Nanobody mutants against an Hpt domain-containing protein

Target, an Hpt domain-containing protein: MSGPQDPVVAEAMNRLWQKYLPQIEERVATLQRAADSLASGDLSPIEQKKAASDAHKLAGVLGTFGLTDGTDLAREAEGLYEGSEEEMRRLAARLATIAEGLQAMIANRK

Starting nanobody, numbered sequentially along the chain: QVQLQESGGGLVQAGGSLRLSCAAAGRTSSKYPMGWFRQAPGKEREFVGTMDWNGGEAYYADSVKGRFIISRDNAKNTVYLQMNSLKPEDTAVYYCAAFRFIGGPGVILAYWGQGTQVTVSS

Here is the predicted structure of the unmutated complex.
């Protein structure tokens, strides 16, 4: 059984989105805080690891909910936080832009 | 397109366990999120759980959270549902679905398996 539009799956995913939206927002807030800390020169190793982990989880969850541009942004952020310290610091403004883009994307989902 | 085949259903006593499998075939099936749904007699099909594309996190309905575990074997393109601490209210036909958004949030293309019966006796 298959169909081009499936209201059962759509309703389930909308309910799941509402249930997990606070967690998704918290992970984006983690990325925003990490970008702020990086820009001010006080990103700790613990905060850096959490940002990479939350970016990884965002890439998965956003793709599941159809926000594939968000998956791409989150993967880019994950790669920067896991990569060389020099490149991460050089692209601190990009990491801030990514976090802002993710927040806007989440706010505009409908 | 994507073809799905469930297996592993059967009769089990309350408190018992079962593991369901869903094998996916098709050229692009590995790119689709996959999930489990169930339908008890006289009720609408309801969500059980899904696993993200990365295979890193799974999301569950409240009624099964903590008892059911979704896992994936990417090499076999297969998703599993480990069902533990089964209750009579878990009795249903269990369906595997692969899906993707083809427009806005309410516009989803879904492929369904044939379903497998799980019966939990008290």
């Amino acid at each position: 059984m298959s169909g081009p539009q499936d209201p059962v799956v759509a309703e389930a995913m909308n309910r799941l989105w509402q249930k997990y939206l606070p967690q998704i927002e918290e992970r984006v807030a983690t990325l925003q805080r990490a970008a702020d800390s990086l820009a001010s020169g006080d990103l700790s190793p613990i905060e850096q690891k959490k940002a990479a982990s939350d970016a990884h989880k965002l890439a998965g969850v956003l793709g599941t909910f159809g926000l594939t541009d968000g998956t791409d942004l989150a993967r880019e952020a994950e790669g920067l936080y896991e990569g060389s310290e020099e490149e991460m610091r050089r692209l601190a403004a990009r990491l801030a832009t990514i976090a802002e883009g993710l927040q806007a994307m989440i706010a505009n989902r409908k | 397109q994507v073809q799905l085949q469930e297996s592993g259903g059967g009769l089990v006593q309350a408190g018992g366990s079962l593991r369901l499998s869903c094998a996916a075939a098709g050229r692009t099936s590995s790119k689709y999120p996959m999930g489990w749904f169930r339908q008890a007699p006289g009720k609408e099909r309801e969500f059980v759980g899904t696993m993200d594309w990365n295979g890193g996190e799974a999301y569950y309905a409240d009624s099964v959270k903590g008892r059911f575990i979704i896992s994936r074997d990417n090499a076999k393109n297969t998703v599993y549902l480990q069902m533990n601490s089964l209750k009579p209210e878990d009795t249903a036909v269990y369906y595997c679905a692969a899906f993707r958004f083809i427009g806005g949030p309410g516009v989803i293309l879904a492929y369904w398996g044939q379903g497998t019966q799980v019966t939990v006796s008290s």

All structures here are predictions, and each verdict on binding is computed from their interfaces rather than measured.

The first mutant carries E57Q, F101E, I108V and A110I, and it scores below the starting design. Gln57 hydrogen-bonds to target Gln23 and Arg27 in place of a salt bridge to Arg27. Glu101 bonds to target Thr68 but leaves Phe65. Val108 loses the backbone hydrogen bond to target Asp6 and the contacts with Val9, Ala10 and Met13, while Ile110 moves from Asp6 to Val9. The new polar bonds probably do not repay the lost hydrophobic contact. The starting design remains the template, the running best on which mutants are built.

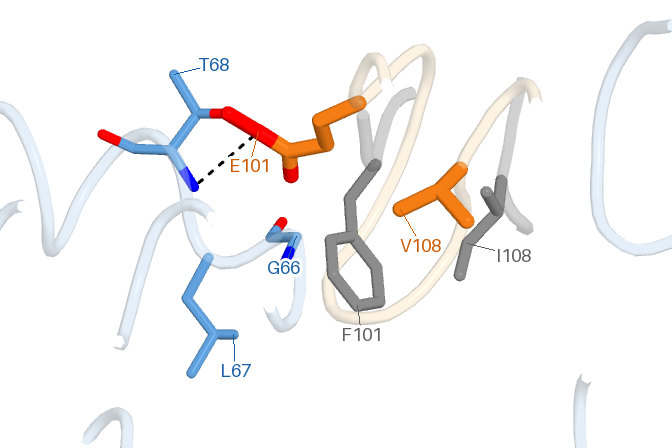
I108V and F101E near target Gly66, Leu67 and Thr68, with the old binder laid onto the new pose, old side chains gray, new ones orange and target residues blue. In every panel, a dashed line is a polar contact in that particular model; the description keeps to bonds found in a majority of the models.

With I102M and I108H, predicted affinity falls. His108 keeps the backbone bond to target Asp6 and still meets Val9 and Met13, but not Ala10. Met102 gives up a marginal contact with target Pro4. A polar ring may suit this greasy helix face less well than isoleucine.

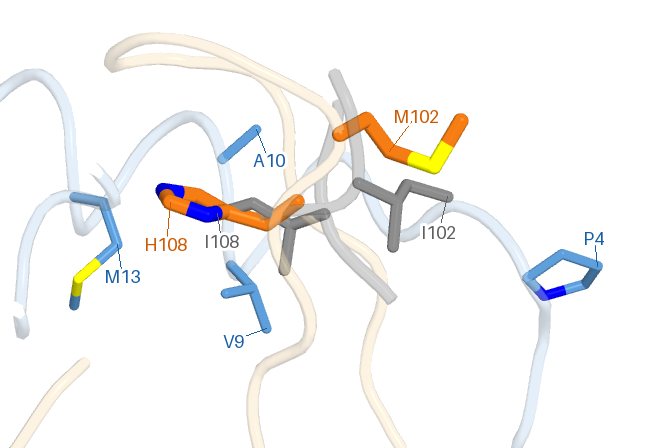
I108H and I102M with target Pro4, Val9, Ala10 and Met13.

T50V, F101L, I102M and P105Q together score below the template. Leu101 rests against target Thr64 instead of Phe65 and Gly66, and Gln105 loses the proline's contacts with target Arg109 and Lys110. Val50 only grazes target Leu16, as threonine did, and Met102 finds no partner. The two lost rings in CDR3 are the likeliest cause.

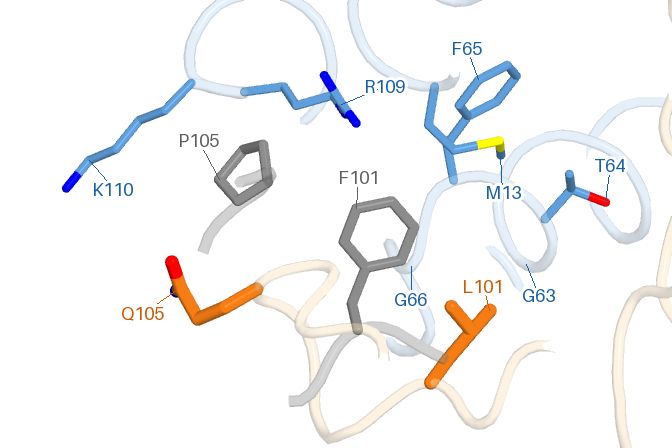
F101L and P105Q with target Met13, Gly63 to Gly66, Arg109 and Lys110.

Predicted affinity falls sharply for W53Y, N54Q, I102V and A110Y. In the template, Asn54 hydrogen-bonds to target Arg75 and Ala110 lies against target Asp6, while Trp53 and Ile102 are marginal. The mutant cannot be placed reliably on the target, so its contacts offer no explanation.

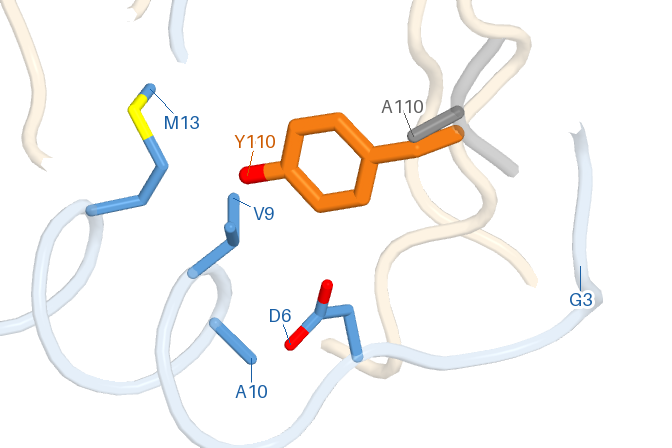
A110Y with target Gly3, Asp6, Val9, Ala10 and Met13.

E57H with L109I scores about level with the template, which stays. His57 loses both the salt bridge to target Arg27 and the contact with target Lys57. Ile109 only brushes target Gly3 and Pro4, where leucine sat against Pro4, and binder Trp112 gains target Val8. The salt bridge appears dispensable, perhaps because exposed charges are already well satisfied by water.

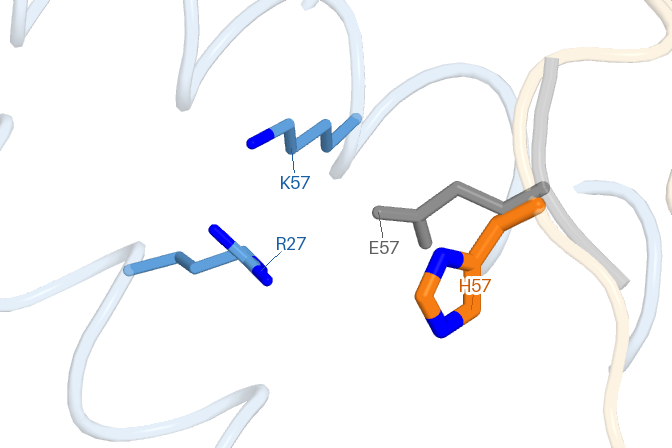
E57H with target Arg27 and Lys57.

With F99W and G106T, predicted affinity rises. Trp99 meets the same target residues as phenylalanine, Val9 and Met13, and its larger ring plausibly covers them more fully. Thr106 touches target Ala10 and Lys110 only lightly. Nearby, binder Phe101 gains target Thr64 and Pro105 gains Gly66 and Leu67, suggesting that CDR3 settles closer. Both mutations enter the template.

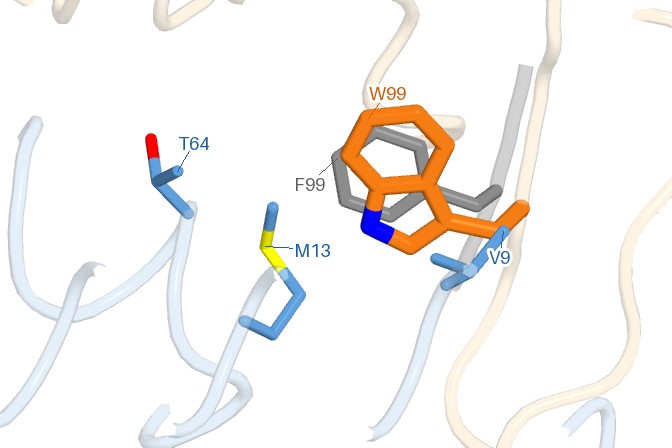
F99W with target Val9, Met13 and Thr64.

The pair P33N and G56D scores above the template. Where proline hardly reached target Thr64, Asn33 lies against it and hydrogen-bonds to its backbone. Asp56 bonds to target His56 from a previously idle position. Binder Asn54 loses its bond to Arg75, Phe101 trades Thr64 for Met13, and Pro105 leaves Gly66. Short polar side chains seem to suit this stretch of target helix, and both are carried forward.

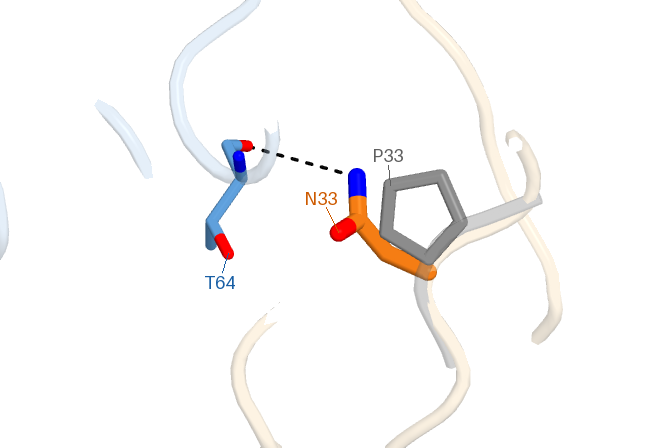
P33N with target Thr64.

Predicted affinity rises with A58M, V107N, I108V and Y111Q. Asn107 hydrogen-bonds to target Gln5, where valine had no steady partner. Val108 keeps target Val9 and Ala10, and its backbone bonds to Asp6, whereas the template's isoleucine was bonding to Gln5. Met58 makes no lasting contact and Gln111 just skims target Met1. Binder Trp53 also gains a backbone bond to target Gly60, and Leu109 reaches Met1. I108V was part of the first, lower-scoring mutant too, so its effect may depend on its neighbours. All four mutations join the template.

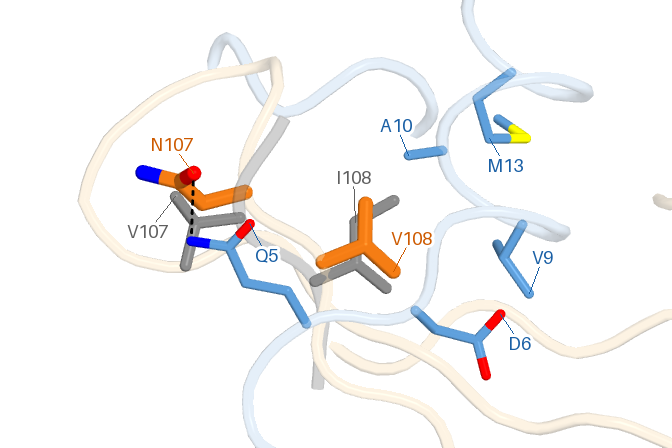
I108V and V107N with target Gln5, Asp6, Val9, Ala10 and Met13.

D56R plus V108W scores below this template. Arg56 loses the hydrogen bond to target His56. Trp108 keeps valine's contacts and adds target Met13 and Phe65, but binder Phe101 loses exactly those two partners, and Leu109 leaves Met1. The large ring appears to compete for a surface that was already covered.

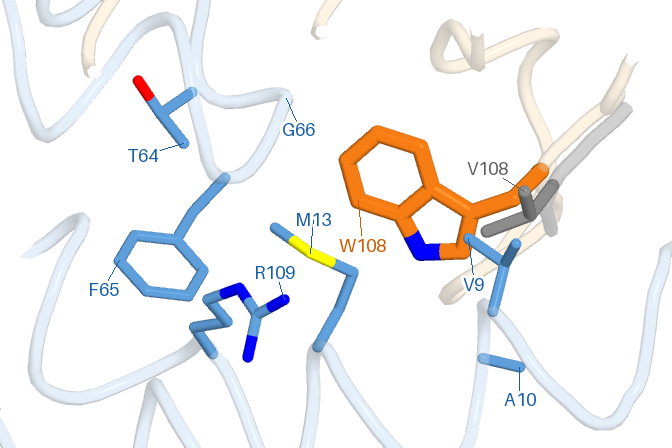
V108W with target Val9, Ala10, Met13, Thr64 to Gly66 and Arg109.

For M51N and L109W, predicted affinity falls. Asn51 remains as peripheral to target Thr64 as methionine was, and Trp109 moves from target Met1 to Gly3 and Pro4. Binder Phe47 gains Met13, and Val108 gains a backbone bond to Gln5. These contacts do not explain the drop; one possibility is that Met51 helps support CDR2 from within.

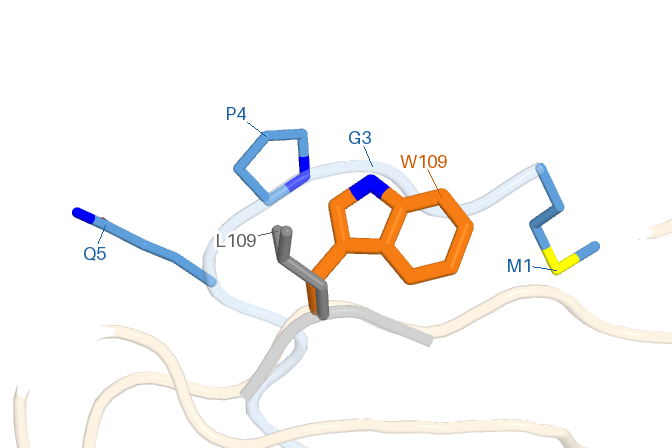
L109W with target Met1, Gly3, Pro4 and Gln5.

D52T and N107Q leave predicted affinity essentially unchanged, and the template stays. Thr52 adds target Val61 to the contact with Gly60, while Gln107 leans on target Gln5 without the hydrogen bond. Binder Trp53 loses its hold on Gly60 and its bond to Gly63, but Asn54 gains a bond to target His56 and Tyr59 gains Val61 and Phe65. Gains and losses seem to cancel.

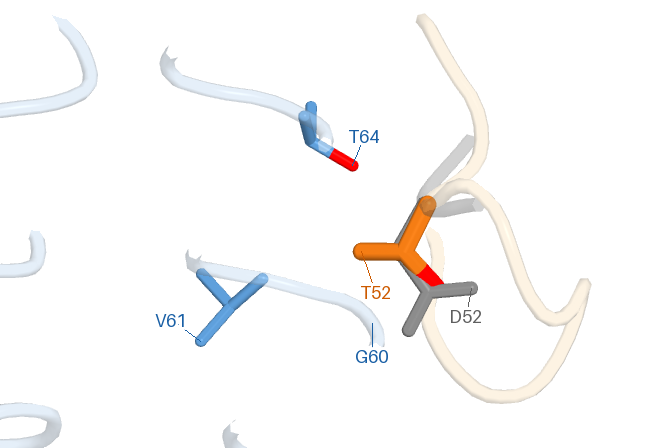
D52T with target Gly60, Val61 and Thr64.

The mutant with D56N and W99V scores far below the template. Asn56 has no steady contact where aspartate bonded to target His56, and Val99 keeps target Val9 but no longer reaches Met13. Binder Trp53 loses Thr64 contact and its bond to Gly63, and Leu109 loses Met1. This pair alters two positions changed in earlier gains, so both the acid and the large ring may matter, in unknown shares.

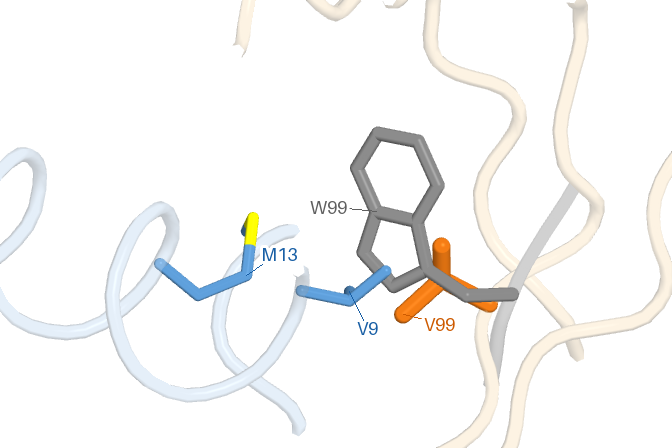
W99V with target Val9 and Met13.

With W53N and A110I, predicted affinity falls. The template's Trp53 lies along target Gly60, Gly63, Thr64 and Thr68, hydrogen-bonding to the first three. Asn53 keeps only the Gly63 contact and the backbone bond to Thr64. Glycines leave a flat patch on a helix, which a broad ring should cover better than an amide. Ile110 again shifts from target Asp6 to Val9, which binder Val108 loses. Phe101 also loses Met13, and binder Lys65 comes close to the like-charged target Lys19.

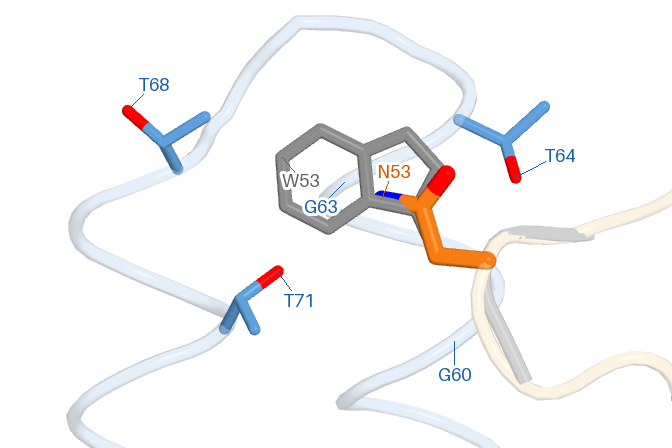
W53N with target Gly60, Gly63, Thr64, Thr68 and Thr71.

W53S, N54G, N107G and L109Y score below the template. Ser53 retains only a faint contact with target Thr64, and Gly54 loses both target Gly60 and the bond to the His56 backbone. Gly107 cannot make the side-chain bond to target Gln5, and Tyr109 sits on Pro4 instead of Met1. Met13 contact passes from binder Phe101 to Phe47. Stripping side chains from CDR2 probably accounts for much of the loss.

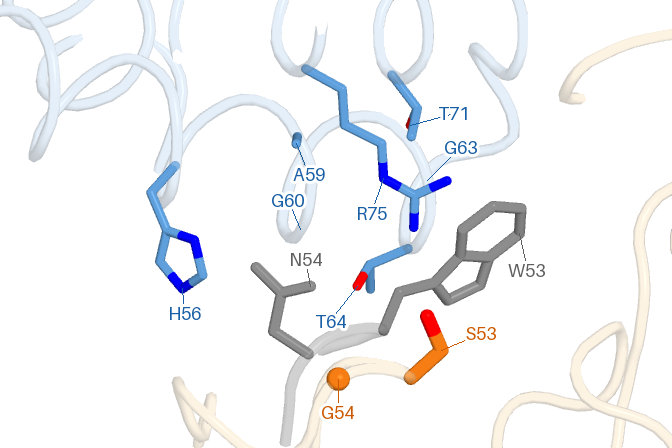
W53S and N54G with target His56, Ala59, Gly60, Gly63, Thr64, Thr71 and Arg75.

Combining N54G with V108L makes predicted affinity fall. Gly54 again lacks the bond to the target His56 backbone, and binder Trp53 loses its backbone bond to Gly60. Leu108 still covers target Val9 and Ala10 but drops the backbone bond to Asp6, while Leu109 leaves Met1. Both loops lose hydrogen bonds, so either mutation could be responsible.

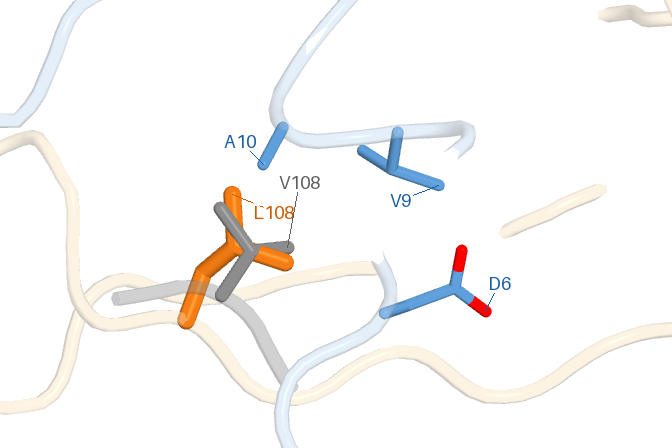
V108L with target Asp6, Val9 and Ala10.

N33M, D56R, L109R and A110S give a mutant that scores below the template. Met33 keeps target Thr64, Arg56 this time bonds to target His56, and Ser110 adds a bond to Asp6. Arg109 loses target Met1 and only grazes Pro4. Binder Asn54 regains Arg75 and Tyr59 reaches Thr64, but Asp52 leaves Gly60 and Trp53 loses its bonds to Gly60 and Gly63. The new bonds apparently fail to offset a less closely seated CDR2.

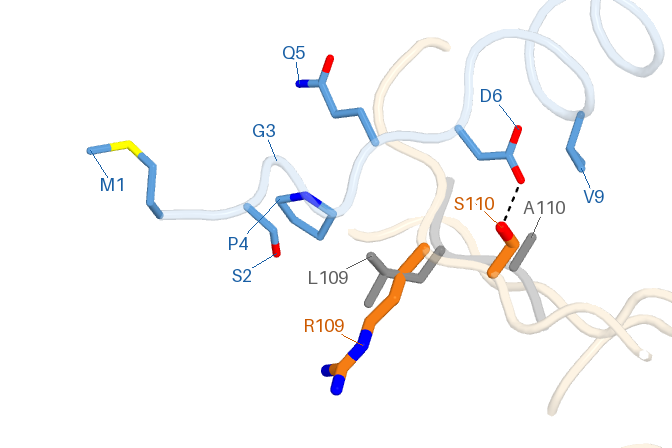
A110S and L109R with target Met1 to Asp6 and Val9.

The best design overall is the template carrying P33N, G56D, A58M, F99W, G106T, V107N, I108V and Y111Q. It scores far above the starting nanobody, and its interface is predicted with confidence.

Its sequence: QVQLQESGGGLVQAGGSLRLSCAAAGRTSSKYNMGWFRQAPGKEREFVGTMDWNGDEMYYADSVKGRFIISRDNAKNTVYLQMNSLKPEDTAVYYCAAWRFIGGPTNVLAQWGQGTQVTVSS

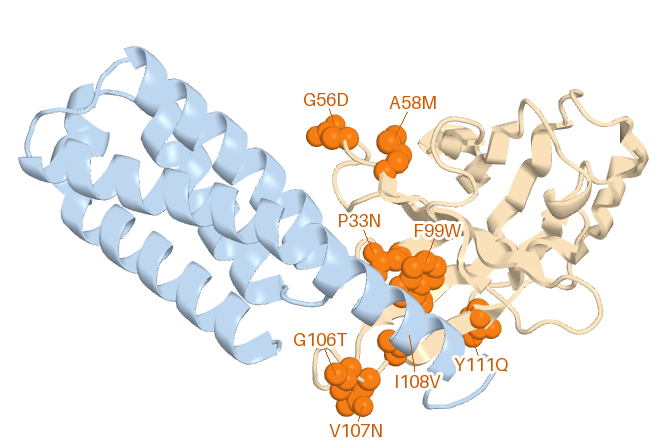
The whole final complex, with the target pale blue, the binder pale orange and side chains that differ from the start as orange spheres.

Every mutant changes several positions, so the preferences at single sites are inferences. The predictions favor hydrophobic cover of the target's first helix, from Val8 to Leu16. Framework Phe37, Phe47 and Trp112 supply part of it, together with Tyr59, which also meets target Tyr20. CDR3 supplies the rest through a large aromatic at 99, phenylalanine at 101 reaching target Met13 and Phe65, and a compact branched residue at 108 whose backbone bonds to target Asp6. Alanine at 110, leucine at 109 and proline at 105 are never bettered.

On the target helix around Gly60 and Thr64, the predictions favor a broad tryptophan at binder position 53, flanked by short polar residues: Asn33 at target Thr64, and Asn54 and Asp56 at target His56. The salt bridge from binder Asp62 to target Lys19 persists but is untested, while the bonds from positions 57 and 107 can be lost with little predicted change.

The predictions weigh against shrinking the rings at 53, 99 or 101, placing glycine at 54, replacing the acid at 56, and adding bulk at 108 or 110, where it may crowd neighbours off surface they already cover.